The target is a stress protein from Staphylococcaceae, possibly just one domain of it.

Target sequence: MKIKLLSATILSTTLLLTACGGNEGKNDAQTEQKQKEVTIDTLIKSFDDKGLSVKDVKKMSHEDFGPAPMKSKEAKQFVVEKDMNARLFYYDNENDLKEMKKYYDQLGKESAMLFSHTYAKGKFLIQANGSIDEKVFKKYTDVMDKEIK

The binder is a 67-residue helical miniprotein, which starts as: DEEIRKLKKYIRKKLKKFLKETKGNRKKAVEKLMEAIKKDPKKAKLFKEHKNKFIDFIIDFFASYAN

Folding the sequences together gives this model.
């Protein structure tokens, strides 16, 4: 009779191994790989998760840029501080990104009133209102550095 | 909101005109715009109250216009 109790203990150990679900961990890893794809929306979520302001997220359109065609594939605007917006752009063509960044930077050199913060990483460009504090802007670019490979 | 929209239309129209007059000189075009806005107390007040919004709009105008 005591030997049967020992066998029940072994079965309990087997159940623990089955309940560990090592195969479920691999499935979670596959989901994590899928979630590692970086988009404008995942970056905005990452900003929010870090406690950075991303209020009033708005998709940008051609009407926001006037008569010229929008060269970015996607762009969204959000509020960083009252009346101080940031724009996050995704480009299929990195040369178009570089040209846009250069253009923003040239505007700021020509006129201090037209200065804006810019940062590029991979195929993403962030541009933010120049009245935003540089240390605040760095918090966003630090997130971009972390998330964009 | 409607007043902001109207001032944006005014700014776009004036910047197109002033860019032609200044032969593409964006700094001088903006100086002319600010002089024109100052002449209208209602526009001057609205611009000041929403300064960052109108500056973003001006930046976006030039970025799109230079394509």
């Amino acid at each position: 009779m005591k030997i049967k109790l020992l066998s029940a203990t072994i079965l309990s150990t087997t159940l623990l191994l089955t309940a560990c679900g090592g195969n479920e961990g691999k499935n979670d890893a596959q989901t994590e790989q899928k979630q590692k794809e970086v988009t404008i929306d995942t970056l905005i979520k990452s900003f929010d998760d870090k406690g950075l302001s991303v209020k009033d997220v708005k998709k940008m359109s051609h009407e926001d840029f006037g008569p010229a065609p929008m060269k970015s594939k996607e762009a969204k605007q959000f509020v960083v501080e009252k009346d101080m917006n940031a724009r996050l752009f995704y480009y299929d063509n990195e040369n178009d990104l570089k040209e846009m960044k250069k253009y923003y930077d040239q505007l700021g050199k020509e006129s201090a009133m037209l200065f804006s913060h810019t940062y590029a990483k991979g195929k993403f460009l962030i541009q933010a209102n120049g009245s935003i504090d540089e240390k605040v802007f760095k918090k966003y670019t630090d997130v971009m550095d972390k998330e964009i490979k | 909101d409607e007043e902001i929209r109207k001032l944006k239309k005014y700014i776009r129209k004036k910047l197109k005109k002033f860019l032609k007059e200044t032969k593409g000189n964006r700094k001088k075009a903006v100086e002319k715009l600010m002089e024109a806005i100052k002449k209208d107390p209602k526009k001057a007040k609205l611009f000041k109250e929403h300064k960052n919004k109108f500056i973003d709009f001006i930046i976006d105008f030039f970025a799109s216009y230079a394509n």

The target's site combines a helical stretch (M100 to E110), the nearby loop residues M113 and L114, a polar patch (D83, N85, R87, N129) and a loop around F65. Every structure and binding outcome here comes from prediction, not measurement. Each design adds mutations to the current lead, initially the starting binder, and they carry forward only if it takes the lead.

Would a design with I55F, D56H and I59F be preferred over the starting binder? No, it is predicted to bind far worse. Binder I55 and I59 had rested against target M113, Y104 and L114, while D56 paired with target R87. Three rings may crowd this surface, but the variant has no reliable pose to show it.

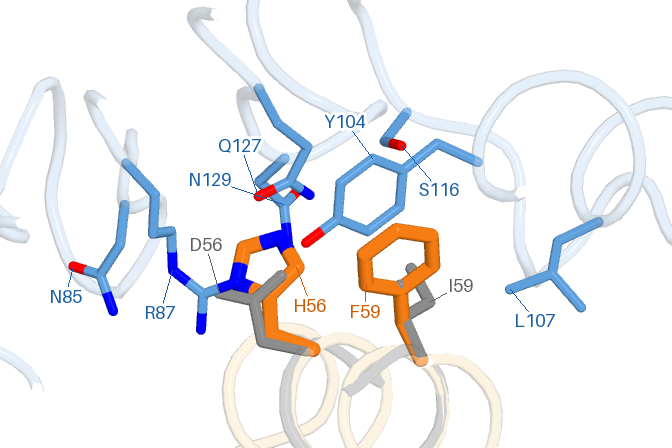
I59F and D56H laid onto the earlier pose near target R87 and Y104, with old side chains gray, new ones orange and target residues blue. In every panel, a dashed line is a polar contact in that particular model; a bond that most other predictions lack is treated as absent in the text.

Do K53L, A63I and N67Q cost us any binding? No, predicted binding improves, and this becomes the current lead. Binder A63 reached only target Y104, whereas isoleucine also meets M100, Y103 and L107, plausibly filling a hydrophobic hollow. L53 settles against target D83, and Q67 makes only glancing contacts. The three share the credit.

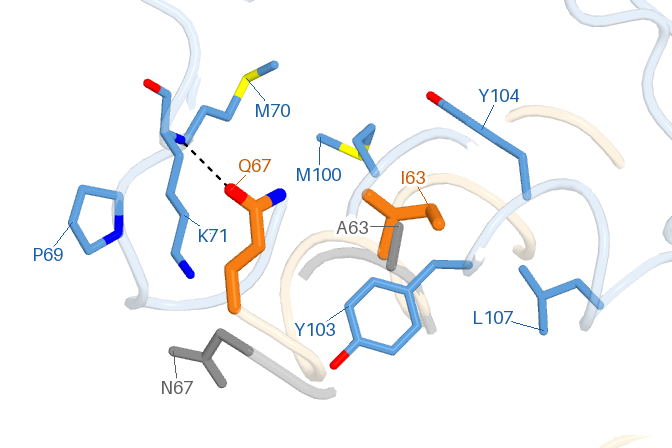
A63I and N67Q with target M70, M100, Y103, Y104 and L107.

Say we engineer in R26V and Y65L. Gain, loss or no real change? A predicted gain, so both carry forward. Valine gives up the arginine's salt bridge to target E110 but lies against E110 and L107, and binder I58 gains contact with target L114. That bridge appears dispensable, though position 65, which has no steady target contact, could also contribute.

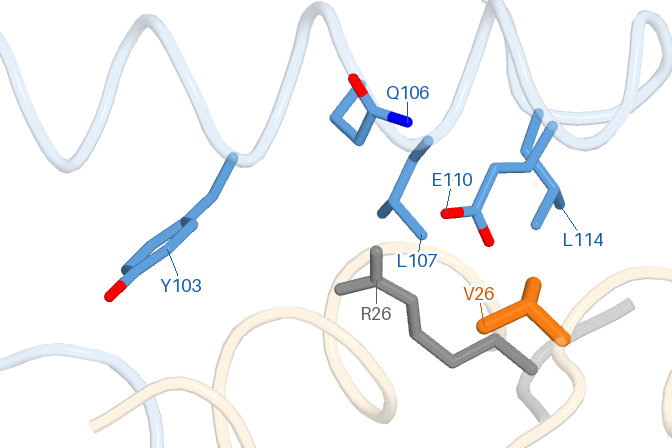
R26V with target L107 and E110.

Will M34S and I63P let the binder engage more strongly? No, far less strongly in the model. Serine loses the methionine's contact with target M113. Proline abandons the hydrophobic hollow for target A68, and the pose shifts. Lacking a backbone NH, proline probably also distorts the binder's fourth helix.

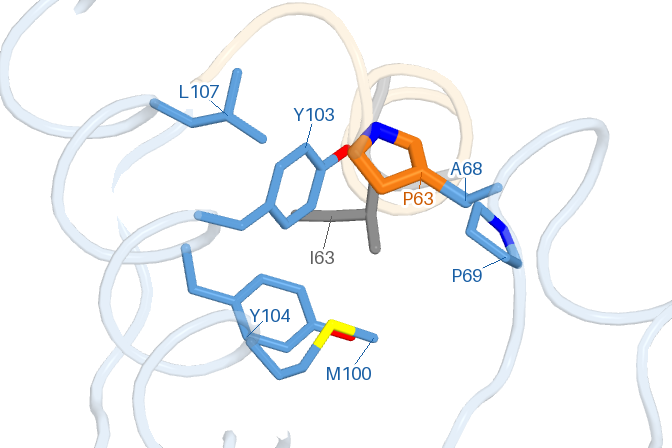
I63P with target A68, M100, Y103 and Y104.

True or false: K16I and H50R would favor binding. True, by prediction, and this design takes the lead. Binder H50's hydrogen bond to target D83 becomes a salt bridge with arginine, despite the like charge of target K82 nearby. Binder D56 gains a bridge to target R87 while losing its bond to N129. Charge pairing may explain the gain, though I16, without steady target contact, could help indirectly.

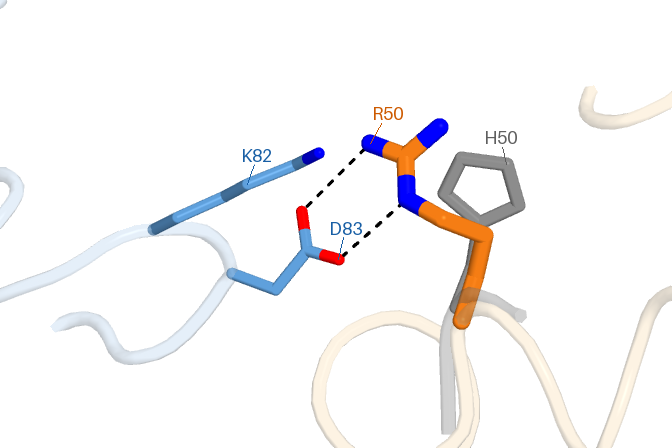
H50R with target K82 and D83.

Would K27G, F61H and A66S be preferred over the current lead? No, the lead is expected to bind better. H61 loses the phenylalanine's contact with target F65, and binder R12 and F57 lose theirs too. S66 still touches target Y103. Glycine may also loosen the second helix, so the cause is uncertain.

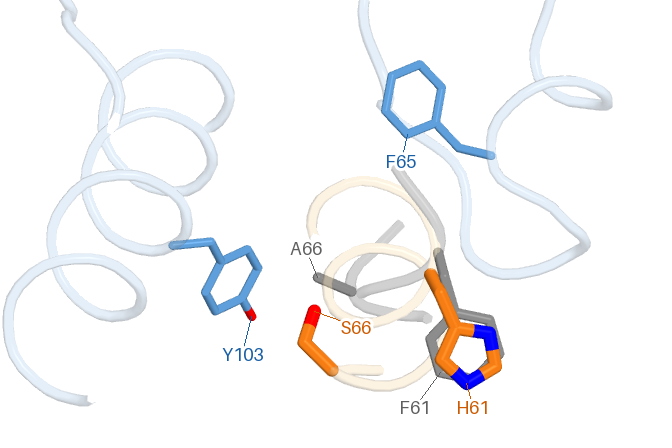
A66S and F61H with target Y103 and F65.

Do K27E, N52M and F62L cost us anything? Yes, modelled binding falls. Binder N52 hydrogen-bonds to target S131 and the N129 backbone, and methionine keeps neither bond. L62 retains target L107 but loses L114 and a backbone bond to Y103. E27 brings a negative charge near target E110, though they hardly meet.

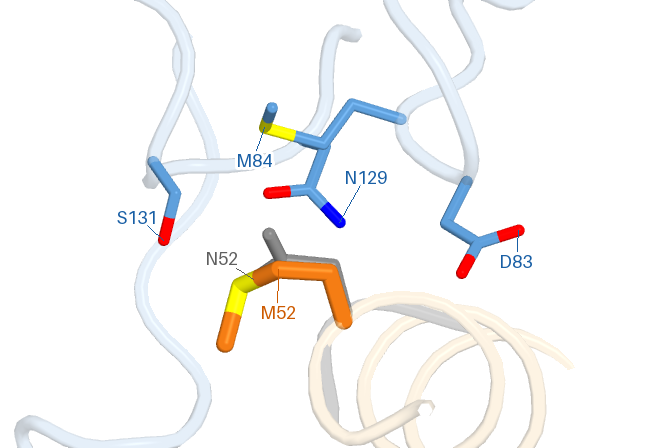
N52M with target N129 and S131.

Say we introduce D56E and F62L: gain, loss or neither? No real change is predicted, so the lead stands. The longer glutamate keeps target R87 and N85 and adds a hydrogen bond to N129, while L62 again loses target L114. Either both are tolerated or their effects cancel.

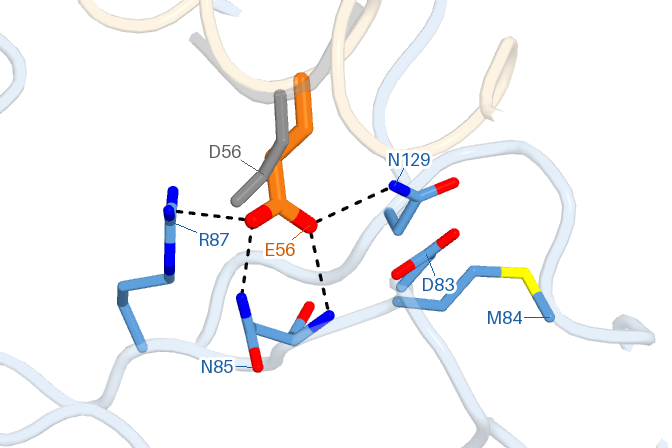
D56E with target N85, R87 and N129.

Will D56E with S64A strengthen engagement? No, computed binding is about the same. Glutamate makes the same polar contacts, and alanine sits against target H62 and F65 as serine did. Either acid seems to serve at 56, which suggests F62L is mild too and casts suspicion on the earlier N52M or K27E.

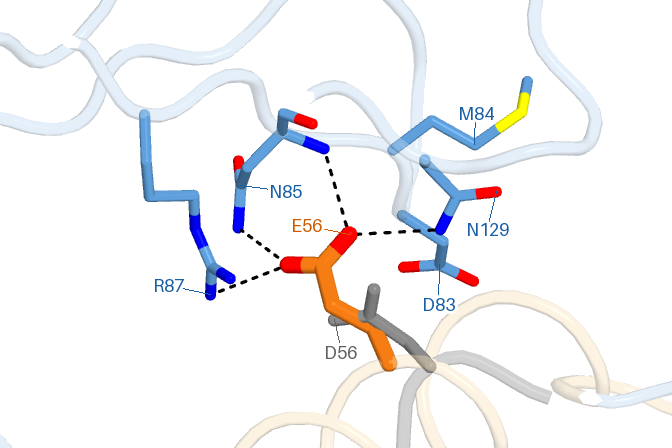
D56E with target N85, R87 and N129.

True or false: L53D and F61R would favor binding. False; predicted binding is essentially unaffected. D53 trades leucine's packing on target D83 for hydrogen bonds to N85 and the D83 backbone. R61 bonds to target F65's backbone in place of ring packing. These polar contacts may offset the losses, which include binder R50's salt bridge.

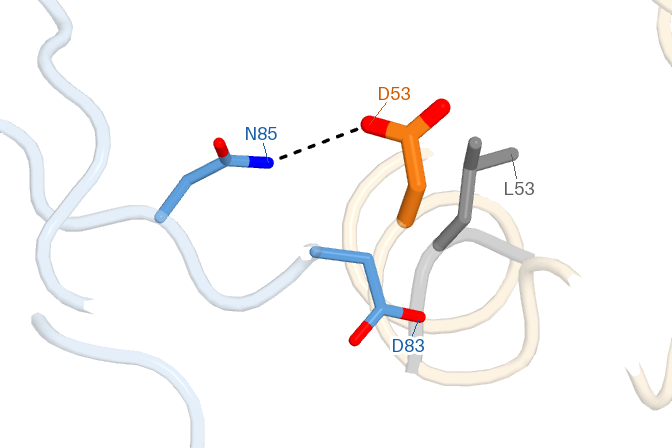
L53D with target D83 and N85.

Would R12I, D56W and I58Y beat the current lead? No, they are predicted to bind far worse. Tryptophan spreads across the target's strands but sacrifices the salt bridge to R87, and the pose shifts. I12 loses target F65, while Y58 keeps L114. Extra bulk is probably a poor substitute for charge at 56.

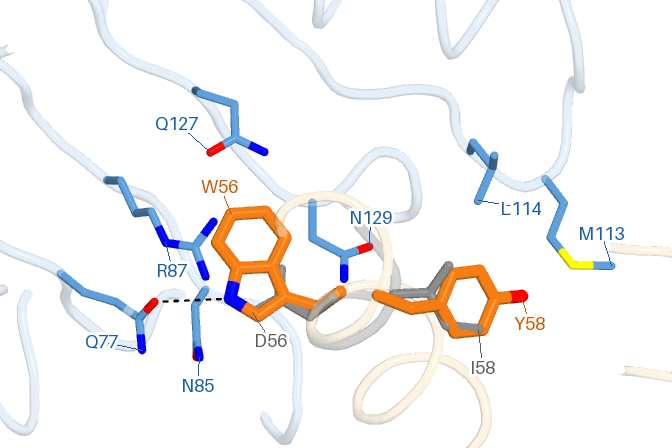
D56W and I58Y with target N85, R87 and L114.

Do I55V and S64A cost any binding? No, it holds in the model, and the lead is unchanged. The shorter valine still reaches target M113, now joined by binder F47 and K51. A64 again keeps target H62 and F65, so serine's hydroxyl looks unnecessary.

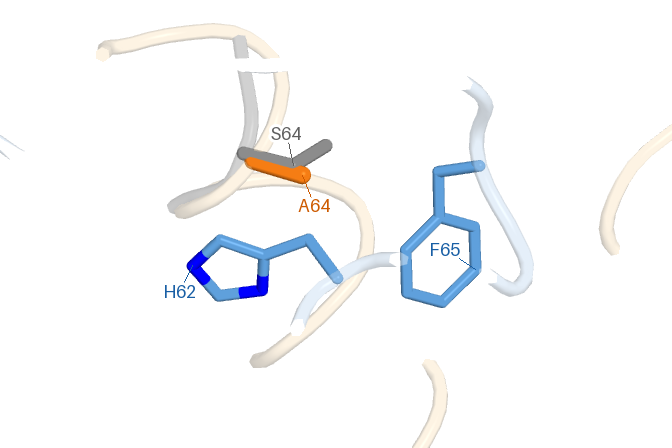
S64A with target H62 and F65.

Say we try I59Y and S64G. Does binding rise, fall or hold? It is predicted to fall. Tyrosine keeps target L114 but leaves Y104, reaching toward R87 and bonding to the F115 and G130 backbones as the pose shifts. Glycine loses target H62 and only grazes F65. The ring may be too large, the glycine too flexible, or both.

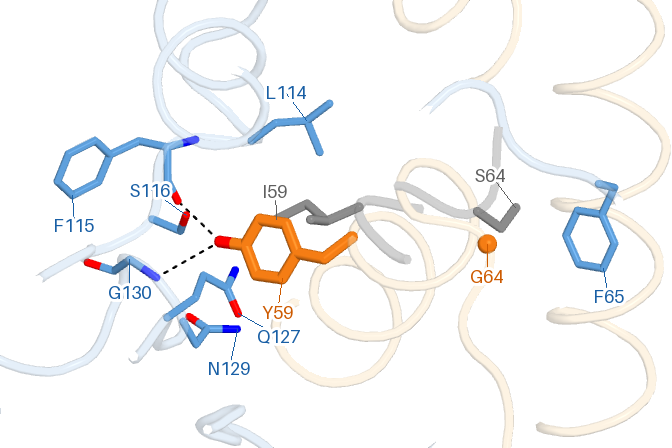
I59Y and S64G with target F65, L114, F115 and G130.

Will F57G and I58Q give a stronger hold? No, a much weaker one is expected. Glycine removes the ring that lay against target D64 and F65, and polar glutamine merely brushes L114, where isoleucine packed. Losing two neighboring hydrophobic side chains likely undermines both the interface and the helix.

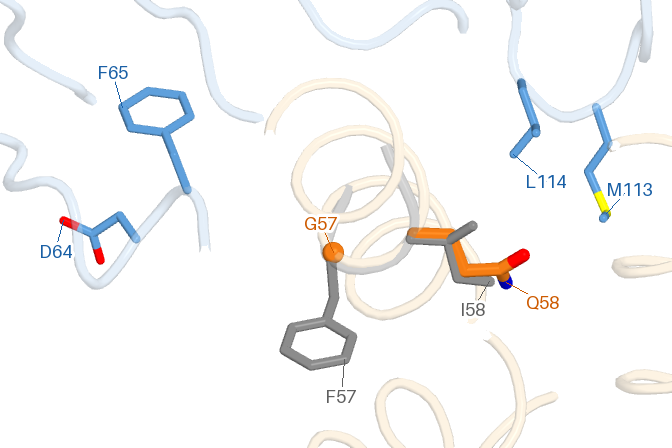
I58Q and F57G with target D64, F65 and L114.

True or false: K27F, V30A and I63V would favor binding. False; the prediction is about level with the lead. V63 keeps target M100, Y103 and Y104, and position 30 stays marginal. F27 gains contact with target L107, E110, S111 and L114, but binder I58 loses L114 and F62 loses L107, so the changes may balance.

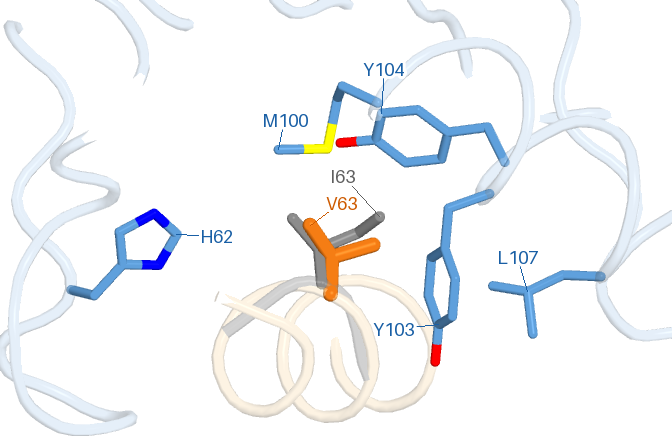
I63V with target M100, Y103 and Y104.

Would M34R, F61Y and I63Y be preferred? No, the computed preference stays with the lead. R34 and Y61 preserve their respective contacts with target M113 and F65. Y63 leaves target Y103 and extends to M60 and F89, while binder Q67 loses target H62 and M100. The hollow may suit a more compact side chain.

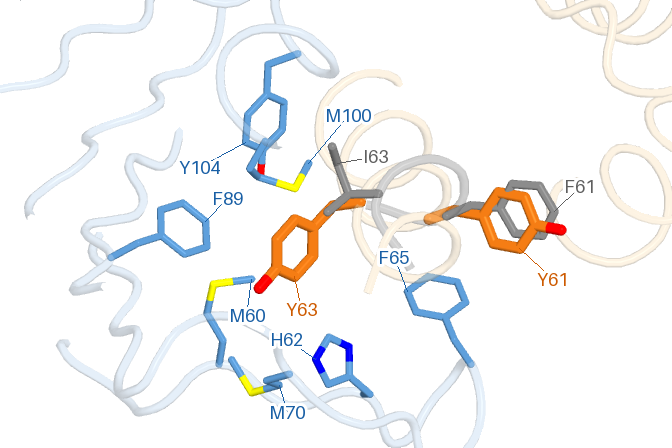
I63Y and F61Y with target M60, F65, F89 and M100.

Do N52M and F61L come at a cost? Yes, predicted binding drops. Methionine again forfeits the hydrogen bonds to target N129 and S131. L61 loses target F65, as do binder R12 and F57, and the pose shifts. Both N52M designs fare worse, which implicates that mutation without isolating it.

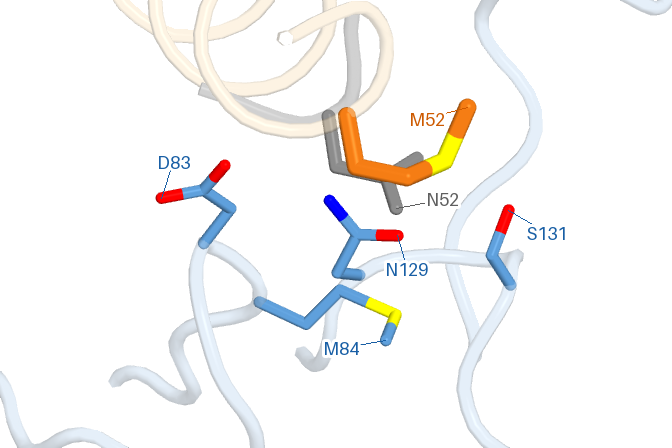
N52M with target N129 and S131.

Say we make I58V, F62L and A66G. Gain, loss or no real change? A modelled loss. V58 only skims target L114, L62 loses it, and G66 nearly lets go of target Y103. F62L seems tolerable in another design, so the cumulative trimming may be what hurts.

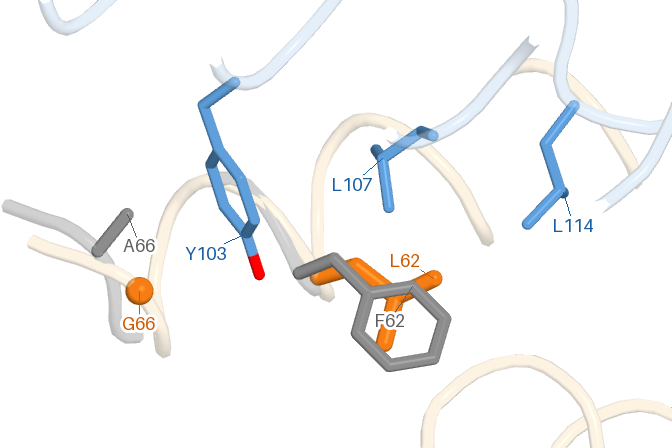
F62L and A66G with target Y103, L107 and L114.

Will F61H and Q67W make the binder engage more strongly? No, predicted binding is far weaker. Binder Q67 hydrogen-bonds to target H62 and the K71 backbone and touches M70 and M100, while tryptophan keeps only M100. H61 again loses target F65, and the pose shifts. Both lost bonds and lost packing may contribute.

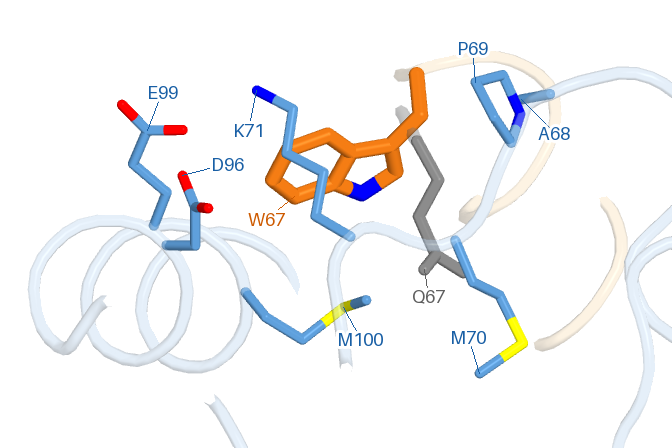
Q67W with target M70, K71 and M100.

The best design overall carries K16I, R26V, H50R, K53L, A63I, Y65L and N67Q. It has a confident modelled interface and is predicted to bind far better than the starting binder.

Its sequence: DEEIRKLKKYIRKKLIKFLKETKGNVKKAVEKLMEAIKKDPKKAKLFKERKNLFIDFIIDFFISLAQ

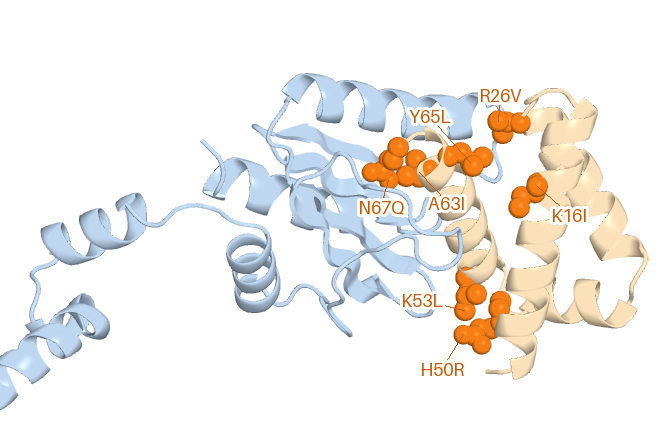
The final complex, target pale blue and binder pale orange, with side chains that differ from the start as orange spheres.

What does this target want? Because mutations came in groups, each preference is an inference. The predictions favor a binder whose fourth helix carries the interface, with isoleucine or valine at 63 against target M100, Y103 and Y104, and aliphatic side chains at 55, 58 and 59 against target M113 and L114. They favor phenylalanine or leucine at 62 against target L107, and F57 and F61 against target F65, although arginine at 61 can be tolerated. Position 64 can be serine or alanine.

Around that hydrophobic center, the predictions favor matched polar partners: acids at 56 and 60 for target R87, asparagine at 52 for N129 and S131, arginine at 50 for D83, and glutamine at 67 for H62 and K71. They disfavor proline or glycine in the fourth helix, rings at 56, 59, 63 or 67, and trimming several hydrophobic contacts at once.